Researcher: The target is a TPR repeat-containing protein from Shewanella sp. HN-41, possibly just one domain of it. The site is mostly helical, and the binder is a nanobody.

Target: MFIKSEQFFDAKLALKELCHLSPRYLTKLAHLEFLTGDSLAAVNTYNEYLSQFGEDIHAWIALANVFIRLGAIESAQIALNYVLSVEPDNKQATTLLSSLS

Starting nanobody: QVQLQESGGGLVQAGGSLRLSCAASGNISSLPFVGWYRQAPGKERELVAGIFRGGSTLYADSVKGRFTISRDNAKNTVYLQMNSLKPEDTAVYYCAVIVMSGGEISELLMYWGQGTQVTVSS

The two are predicted to dock like this:
């Protein structure tokens, strides 16, 4: 299966404009950047989002996944350990963290 | 680099109060999360209280109603007011922050203070 790059490029442009109107679209932009292989952009976009919505544990987990793809294991662990400090029974974070060691 | 300095720990009788302070070298109001953690002898480090950039807070169940986290942006300091202290609150208390380090490869960094001892005698 393959993903058409033109559809993702147009979606990225639309989401960038929406982010000027509402920062809540930042997670959607970051996810699309991740899906299209622009992992460094995804990190920066998740960081911008989390600087405003740091309580969103789903976004911290998503950021951890981006760091894993980048091979930034220590940063992934920091994000996942933060999730577990806030939500100790989070199974997704537990599973991801155990897979890194 | 963010440097954190805790103060306000000490020995107190059960039922007493202490106020911990965490002074930061960087702009603490721009950080997405500032937290107080504690580690009791023989136990894992645990989050006690946290304050998010937007001002919302969270607390461990074991301290709800007794502890209050607050931030003074003018003094670049986060406080933990601890009331109705119990012997099980005895621990080393750490202030911690998460920052995004800029550069060629972005990364998360976690900075910890050196810790301050809180001892609650029965």
């Amino acid at each position: 299966m393959f993903i058409k790059s033109e559809q993702f490029f147009d979606a990225k442009l639309a989401l960038k404009e929406l982010c000027h109107l509402s920062p809540r679209y930042l997670t959607k932009l970051a996810h699309l950047e991740f899906l299209t292989g622009d992992s460094l952009a995804a990190v920066n976009t998740y960081n911008e989002y989390l600087s405003q919505f740091g309580e969103d544990i789903h976004a911290w987990i998503a950021l951890a996944n981006v760091f894993i793809r980048l091979g930034a294991i220590e940063s992934a662990q920091i994000a996942l350990n933060y999730v577990l400090s806030v939500e100790p029974d989070n199974k997704q974070a537990t599973t991801l963290l155990s897979s890194l060691s | 680099q963010v440097q954190l300095q805790e103060s306000g720990g000490g020995l107190v009788q059960a039922g007493g109060s202490l106020r911990l302070s965490c002074a930061a070298s960087g702009n603490i109001s721009s950080l997405p999360f500032v937290g107080w953690y504690r580690q009791a002898p023989g136990k894992e480090r645990e989050l006690v209280a946290g304050i998010f950039r937007g001002g919302s807070t969270l607390y461990a169940d074991s301290v709800k109603g007794r502890f209050t986290i607050s931030r003074d942006n003018a003094k670049n300091t986060v406080y933990l007011q601890m009331n109705s202290l119990k012997p099980e609150d005895t621990a080393v208390y750490y202030c911690a922050v998460i920052v995004m380090s800029g550069g060629e490869i972005s990364e998360l960094l976690m900075y910890w203070g050196q810790g301050t001892q809180v001892t609650v005698s029965s």

Modeller: Every structure and outcome here comes from computation, not from measured binding. Numbering is sequential along each chain, not by an antibody scheme. Each round edits the working design, the best nanobody so far.

Researcher: Round one is F52L, in CDR2. The phenylalanine rests against target loop residues G54 and E55.

Modeller: It is predicted to bind more weakly, with no reliable pose. Leucine may cover the loop less well than a flat ring.

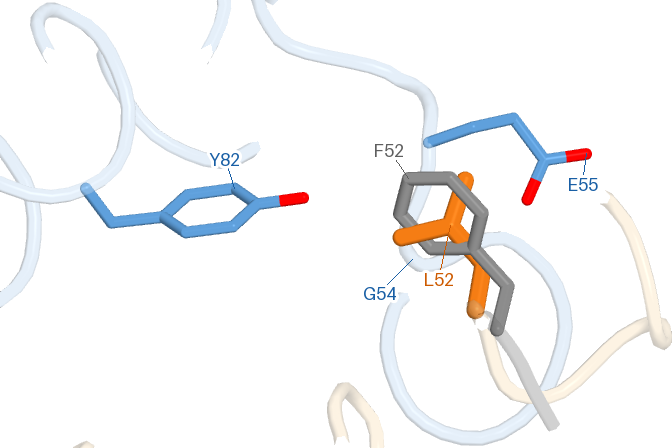
F52L overlaid on the earlier pose near target G54, E55 and Y82, with the old side chain gray, the new orange and target residues blue. Here and below, any dashes link polar atoms that lie close in one sampled model; the description keeps to bonds found in a majority of the models.

Researcher: What about L58Y, I98Y and L109I? L58 contacts target V86, I98 meets target W60, I78 and Y82, and L109 grazes target I78.

Modeller: That is a poorer predicted binder, and its placement is uncertain. The tyrosines might crowd these nonpolar contacts.

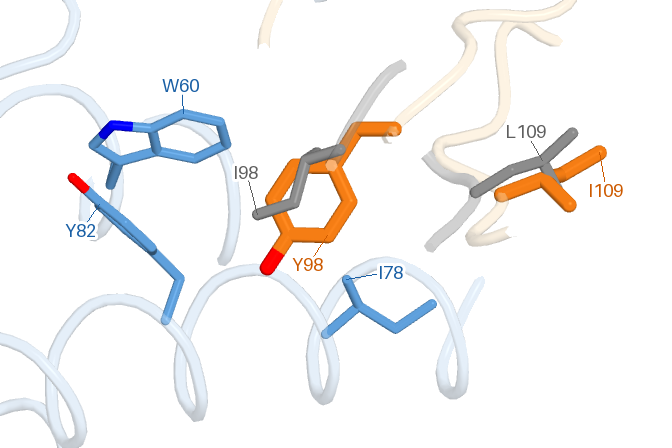
I98Y and L109I with target W60, I78 and Y82.

Researcher: Next come R53E, S56F and L58F. R53 hydrogen-bonds to target S51, S56 brushes target E55, and L58 touches target V86.

Modeller: Together they are predicted to diminish binding. Without a dependable pose, losing arginine's hydrogen bonds is only one possible cause.

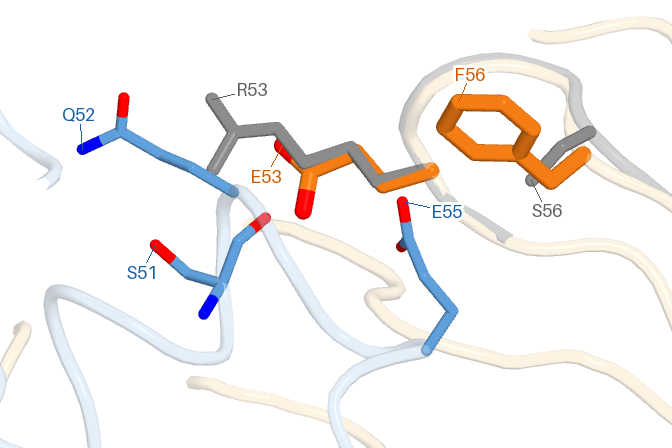
R53E and S56F overlaid on the earlier pose near target S51, Q52 and E55.

Researcher: And M100F, in CDR3? The methionine lies against target V43, N47 and F67.

Modeller: It is predicted to bind more tightly and becomes the working design. F100 contacts target N47 and L63, while binder F52 gains target Y82. A rigid ring may fill this largely nonpolar patch better.

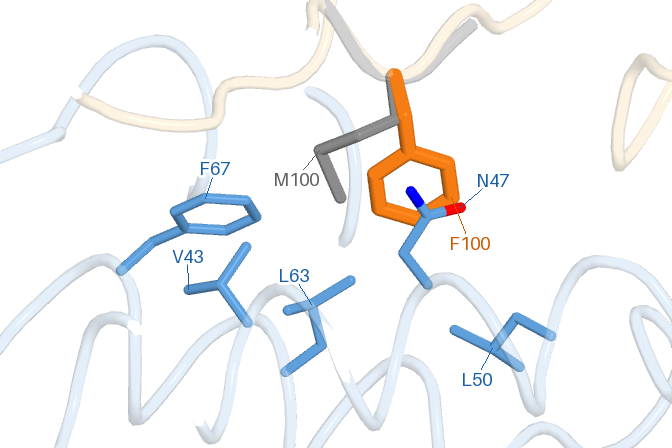
M100F with target V43, N47, L63 and F67.

Researcher: Then S30V and R53K. S30 has no consistent contact, and R53 now simply leans on target S51.

Modeller: The pair is predicted to be harmful. V30 grazes target S51, K53 hydrogen-bonds to that serine's backbone, and F100 reaches target L50. Binder F52 loses target Y82, which may outweigh those gains.

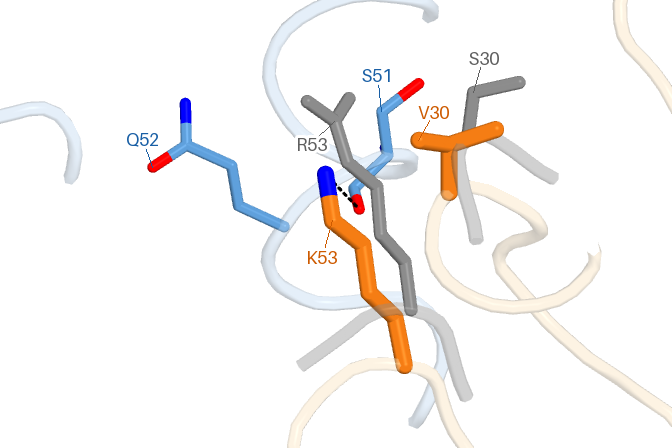
R53K and S30V with target S51 and Q52.

Researcher: How about F100H, S106F and L109F? F100 touches target N47 and L63, S106 hydrogen-bonds to target N44, and L109 skims target I78.

Modeller: This is predicted to bind far worse, with no trustworthy arrangement. Phenylalanine cannot supply serine's hydrogen bond, and histidine makes position 100 more polar; either could matter.

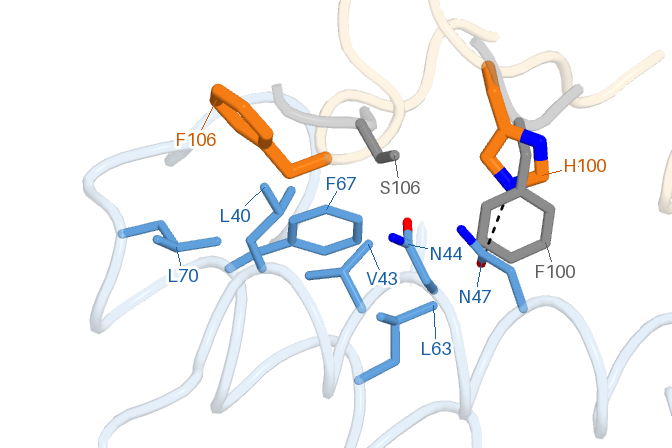
S106F and F100H with target N44, N47 and L63.

Researcher: Round seven is E107D. The glutamate only brushes target F67 and S75.

Modeller: It is a much poorer predicted binder, lacking a convincing pose. Such light contacts don't explain that; perhaps a carboxylate nearer the backbone disturbs CDR3.

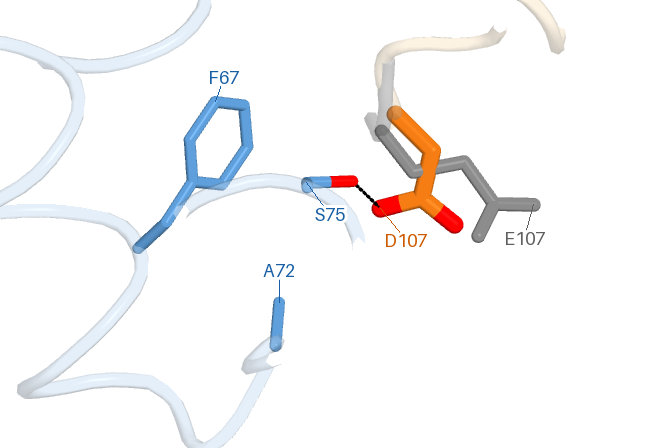
E107D with target F67, A72 and S75.

Researcher: Consider R53Y, I105V and L108F. R53 meets target S51, and I105 grazes target L40. L108 nestles among target W60, F67, S75, I78 and A79, with a backbone hydrogen bond to S75.

Modeller: They are predicted to diminish binding sharply, leaving the pose unresolved. Leucine's enclosed spot may not accommodate a ring, though the other edits could contribute.

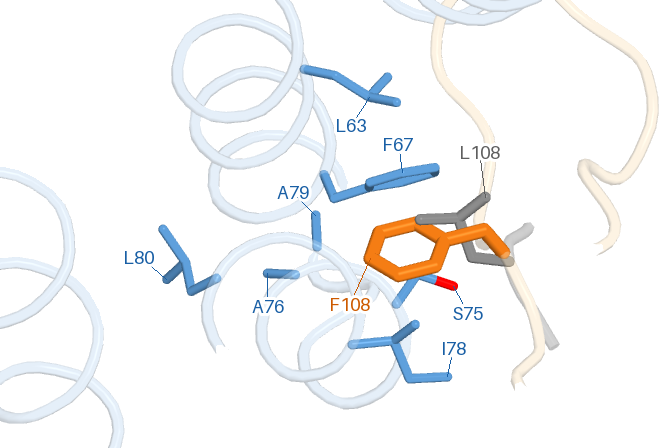
L108F overlaid on the earlier pose near target F67, S75, I78 and A79.

Researcher: What does F52G do? The ring currently spans target G54, E55 and Y82.

Modeller: It is predicted to bind far more weakly, with no settled pose. Glycine removes the side chain altogether, so, as with leucine, the missing ring is the likely cause.

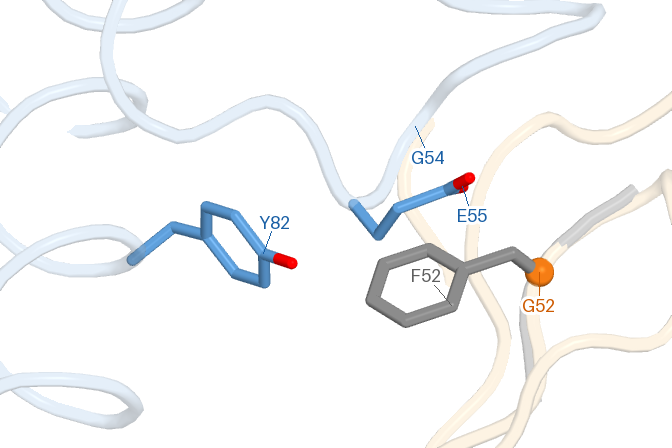
F52G overlaid on the earlier pose near target G54, E55 and Y82.

Researcher: And F52G with I98P? Besides those F52 contacts, this involves I98, which sits against target W60 and Y82.

Modeller: The pair is predicted to be very harmful, and cannot be placed reliably. Proline could distort CDR3, but F52G alone already gives a large predicted loss.

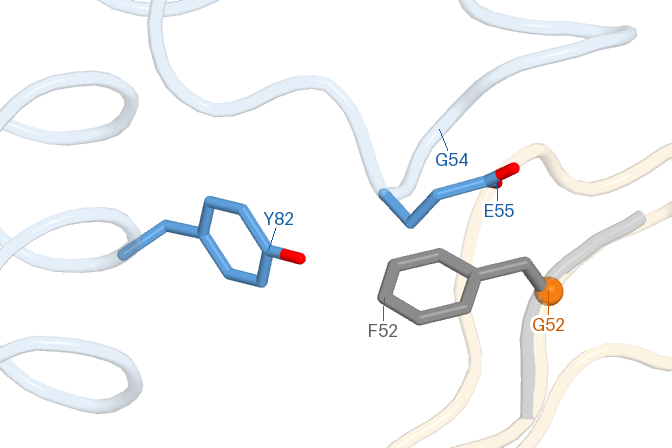
F52G overlaid on the earlier pose beside target G54, E55 and Y82.

Researcher: Now F33R, F52L and E104R. Both phenylalanines touch target Y82, F52 also covers the target loop, and E104 has no lasting contact.

Modeller: That is predicted to bind much worse, without a credible pose. Removing both rings from around the target tyrosine is a plausible reason.

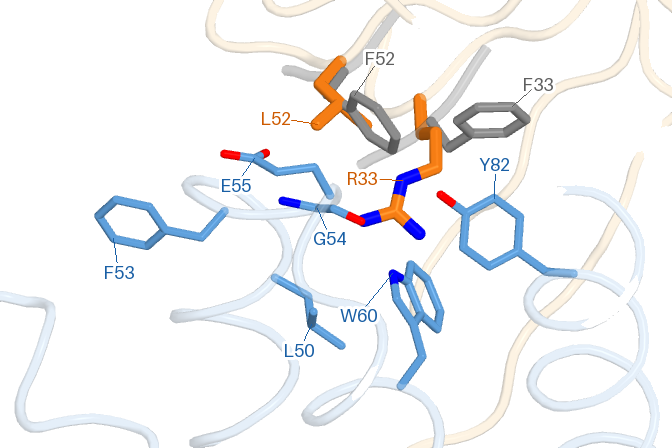
F52L and F33R overlaid on the earlier pose near target W60, E55 and Y82.

Researcher: Round twelve combines L58I, F100Q and E107T. L58 meets target V86, F100 meets target N47 and L63, and E107 skims target F67 and S75.

Modeller: It is a poorer predicted binder. I58 only grazes target Y82 and V86, Q100 keeps just N47, and T107 retains the same light contacts. Thinner nonpolar packing probably costs it.

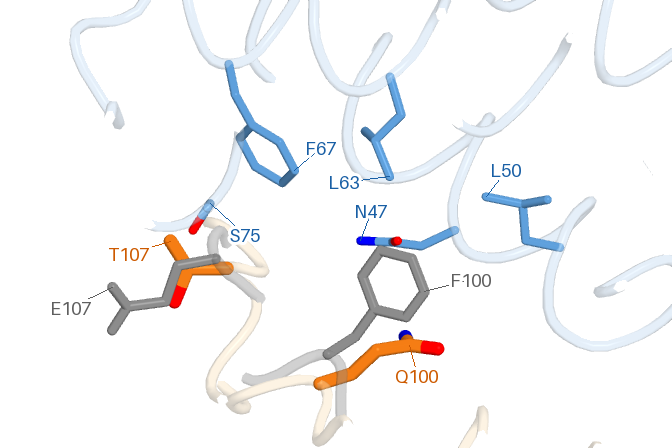
F100Q and E107T with target N47, L63, F67 and S75.

Researcher: What of S106D and L108V? S106 hydrogen-bonds to target N44, and L108 fills the hollow around target F67, I78 and A79.

Modeller: They are predicted to diminish binding greatly, and no firm pose emerges. Valine may be too short for the hollow, or aspartate may suit N44 poorly.

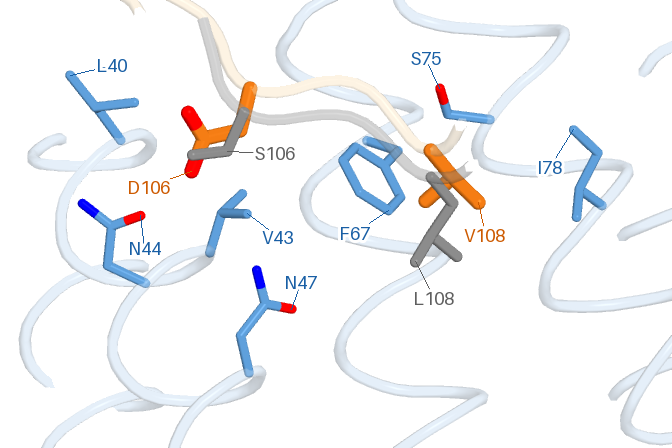
L108V and S106D with target N44, F67, S75 and I78.

Researcher: Next is I98K, replacing the isoleucine against target W60 and Y82.

Modeller: It is predicted to bind much more weakly, with its position uncertain. Burying a charge in this hydrophobic patch is probably costly.

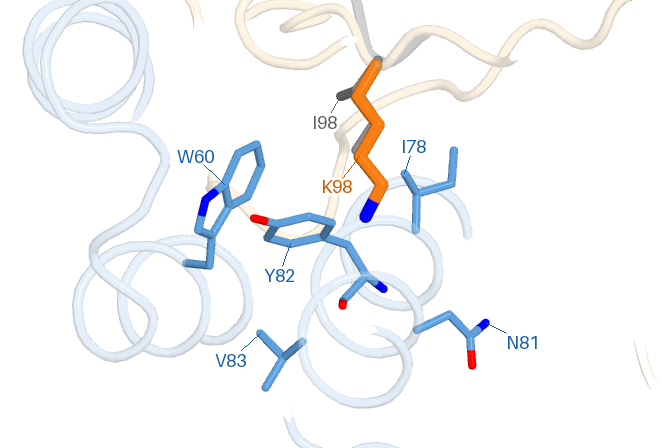
I98K overlaid on the earlier pose near target W60, I78 and Y82.

Researcher: How do S30T, F100L and L109D fare? S30 has no regular partner, F100 contacts target N47 and L63, and L109 brushes target I78.

Modeller: The trio is predicted to be strongly harmful, with no dependable pose. Losing the ring or putting a charge near target I78 could be responsible.

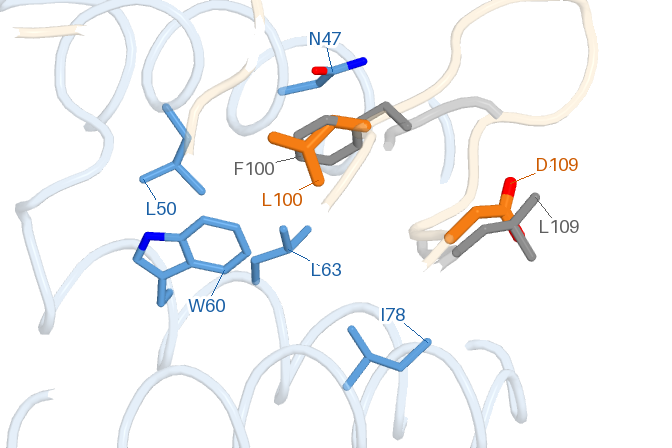
F100L and L109D with target N47, L63 and I78.

Researcher: Then P32L and E107R. P32, in CDR1, touches target W60, while E107 grazes target F67 and S75.

Modeller: This is a far better predicted binder and becomes the working design. L32 reaches target L50 and S51 as well as W60, and R107 lightly touches target F67, A72 and S75. Binder L58 gains target Y82, while F100 loses target L63. Leucine's wider packing may help, but so might the charge reversal.

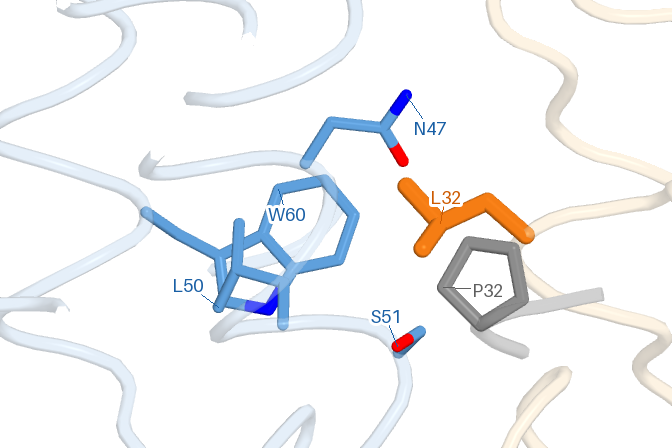
P32L with target N47, L50, S51 and W60.

Researcher: And F52A with G54D? F52 contacts target G54 and Y82. The binder's own G54 makes a backbone-to-backbone hydrogen bond with target S51.

Modeller: That is predicted to bind far worse, and the pose is doubtful. The ring is missing again, and target E55 might repel the aspartate.

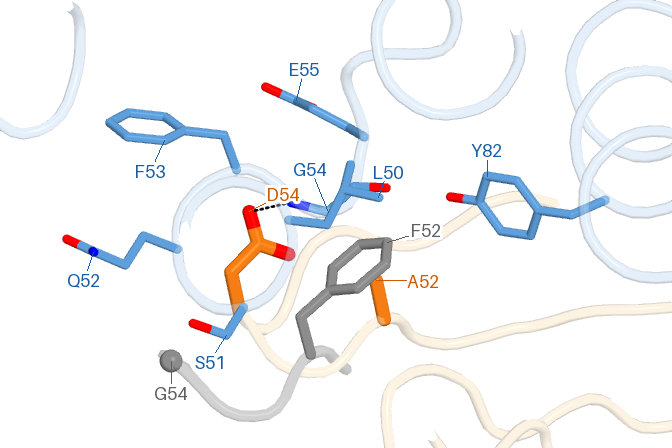
F52A and G54D with target S51, G54, E55 and Y82.

Researcher: What about I28L, G54S and S101R? Neither I28 nor S101 has a stable contact, and binder G54 has that bond to target S51.

Modeller: They are predicted to boost binding and are carried forward. L28 and R101 still lack steady partners, S54 merely brushes target S51, Q52 and E55, and binder L58 loses target Y82. These contacts don't explain the gain.

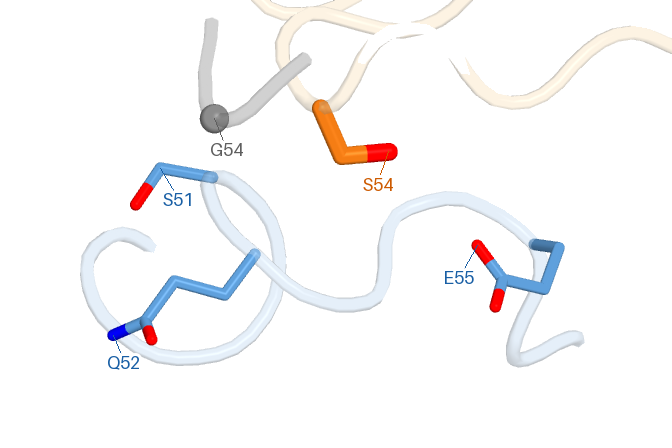
G54S with target S51, Q52 and E55.

Researcher: Round nineteen is L32Y and F33T. L32 lies against target L50, S51 and W60, and F33 against target Y82.

Modeller: It is predicted to bind more weakly. Y32 keeps leucine's contacts and adds a hydrogen bond to target N47, and binder L47 and L58 gain target V86. But T33 only skims target W60 and Y82, so the lost ring may outweigh those additions.

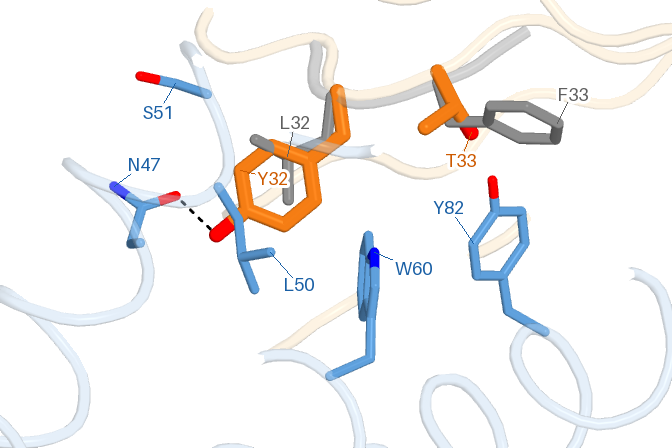
L32Y and F33T with target N47, W60 and Y82.

Researcher: Which design comes out best?

Modeller: The one from round eighteen, carrying I28L, P32L, G54S, M100F, S101R and E107R. It is predicted to bind far more tightly than the start, with a confidently modelled interface.

Final nanobody: QVQLQESGGGLVQAGGSLRLSCAASGNLSSLLFVGWYRQAPGKERELVAGIFRSGSTLYADSVKGRFTISRDNAKNTVYLQMNSLKPEDTAVYYCAVIVFRGGEISRLLMYWGQGTQVTVSS

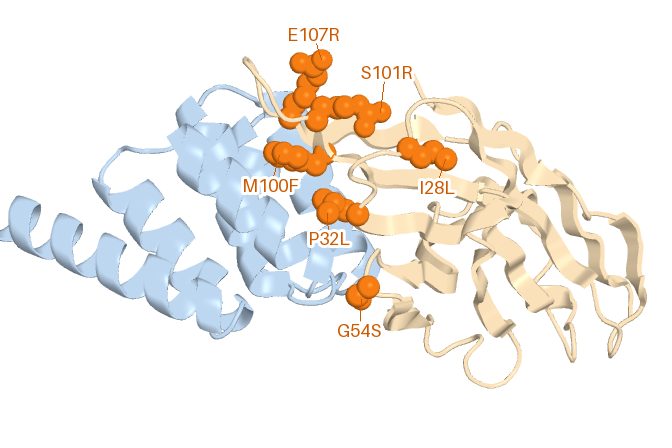
The final complex, with the target pale blue, the binder pale orange and side chains differing from the start as orange spheres.

Researcher: So what does this target want from a binder?

Modeller: The predictions favor broad nonpolar packing: binder F52 across the target loop and Y82, I98 against target W60, I78 and Y82, and F100 by target V43 and N47. Single edits support those three choices.

Evidence is less direct, coming from combined edits, for L32 against target L50 and W60, a ring at 33 beside target Y82, and L108 among target F67, I78 and A79. The same goes for R53 by target S51, S106 hydrogen-bonding to target N44, and arginine at 107.

The predictions argue against shrinking F52, putting lysine at 98 or aspartate at 107, and giving up hydrophobic packing even when a hydrogen bond is gained.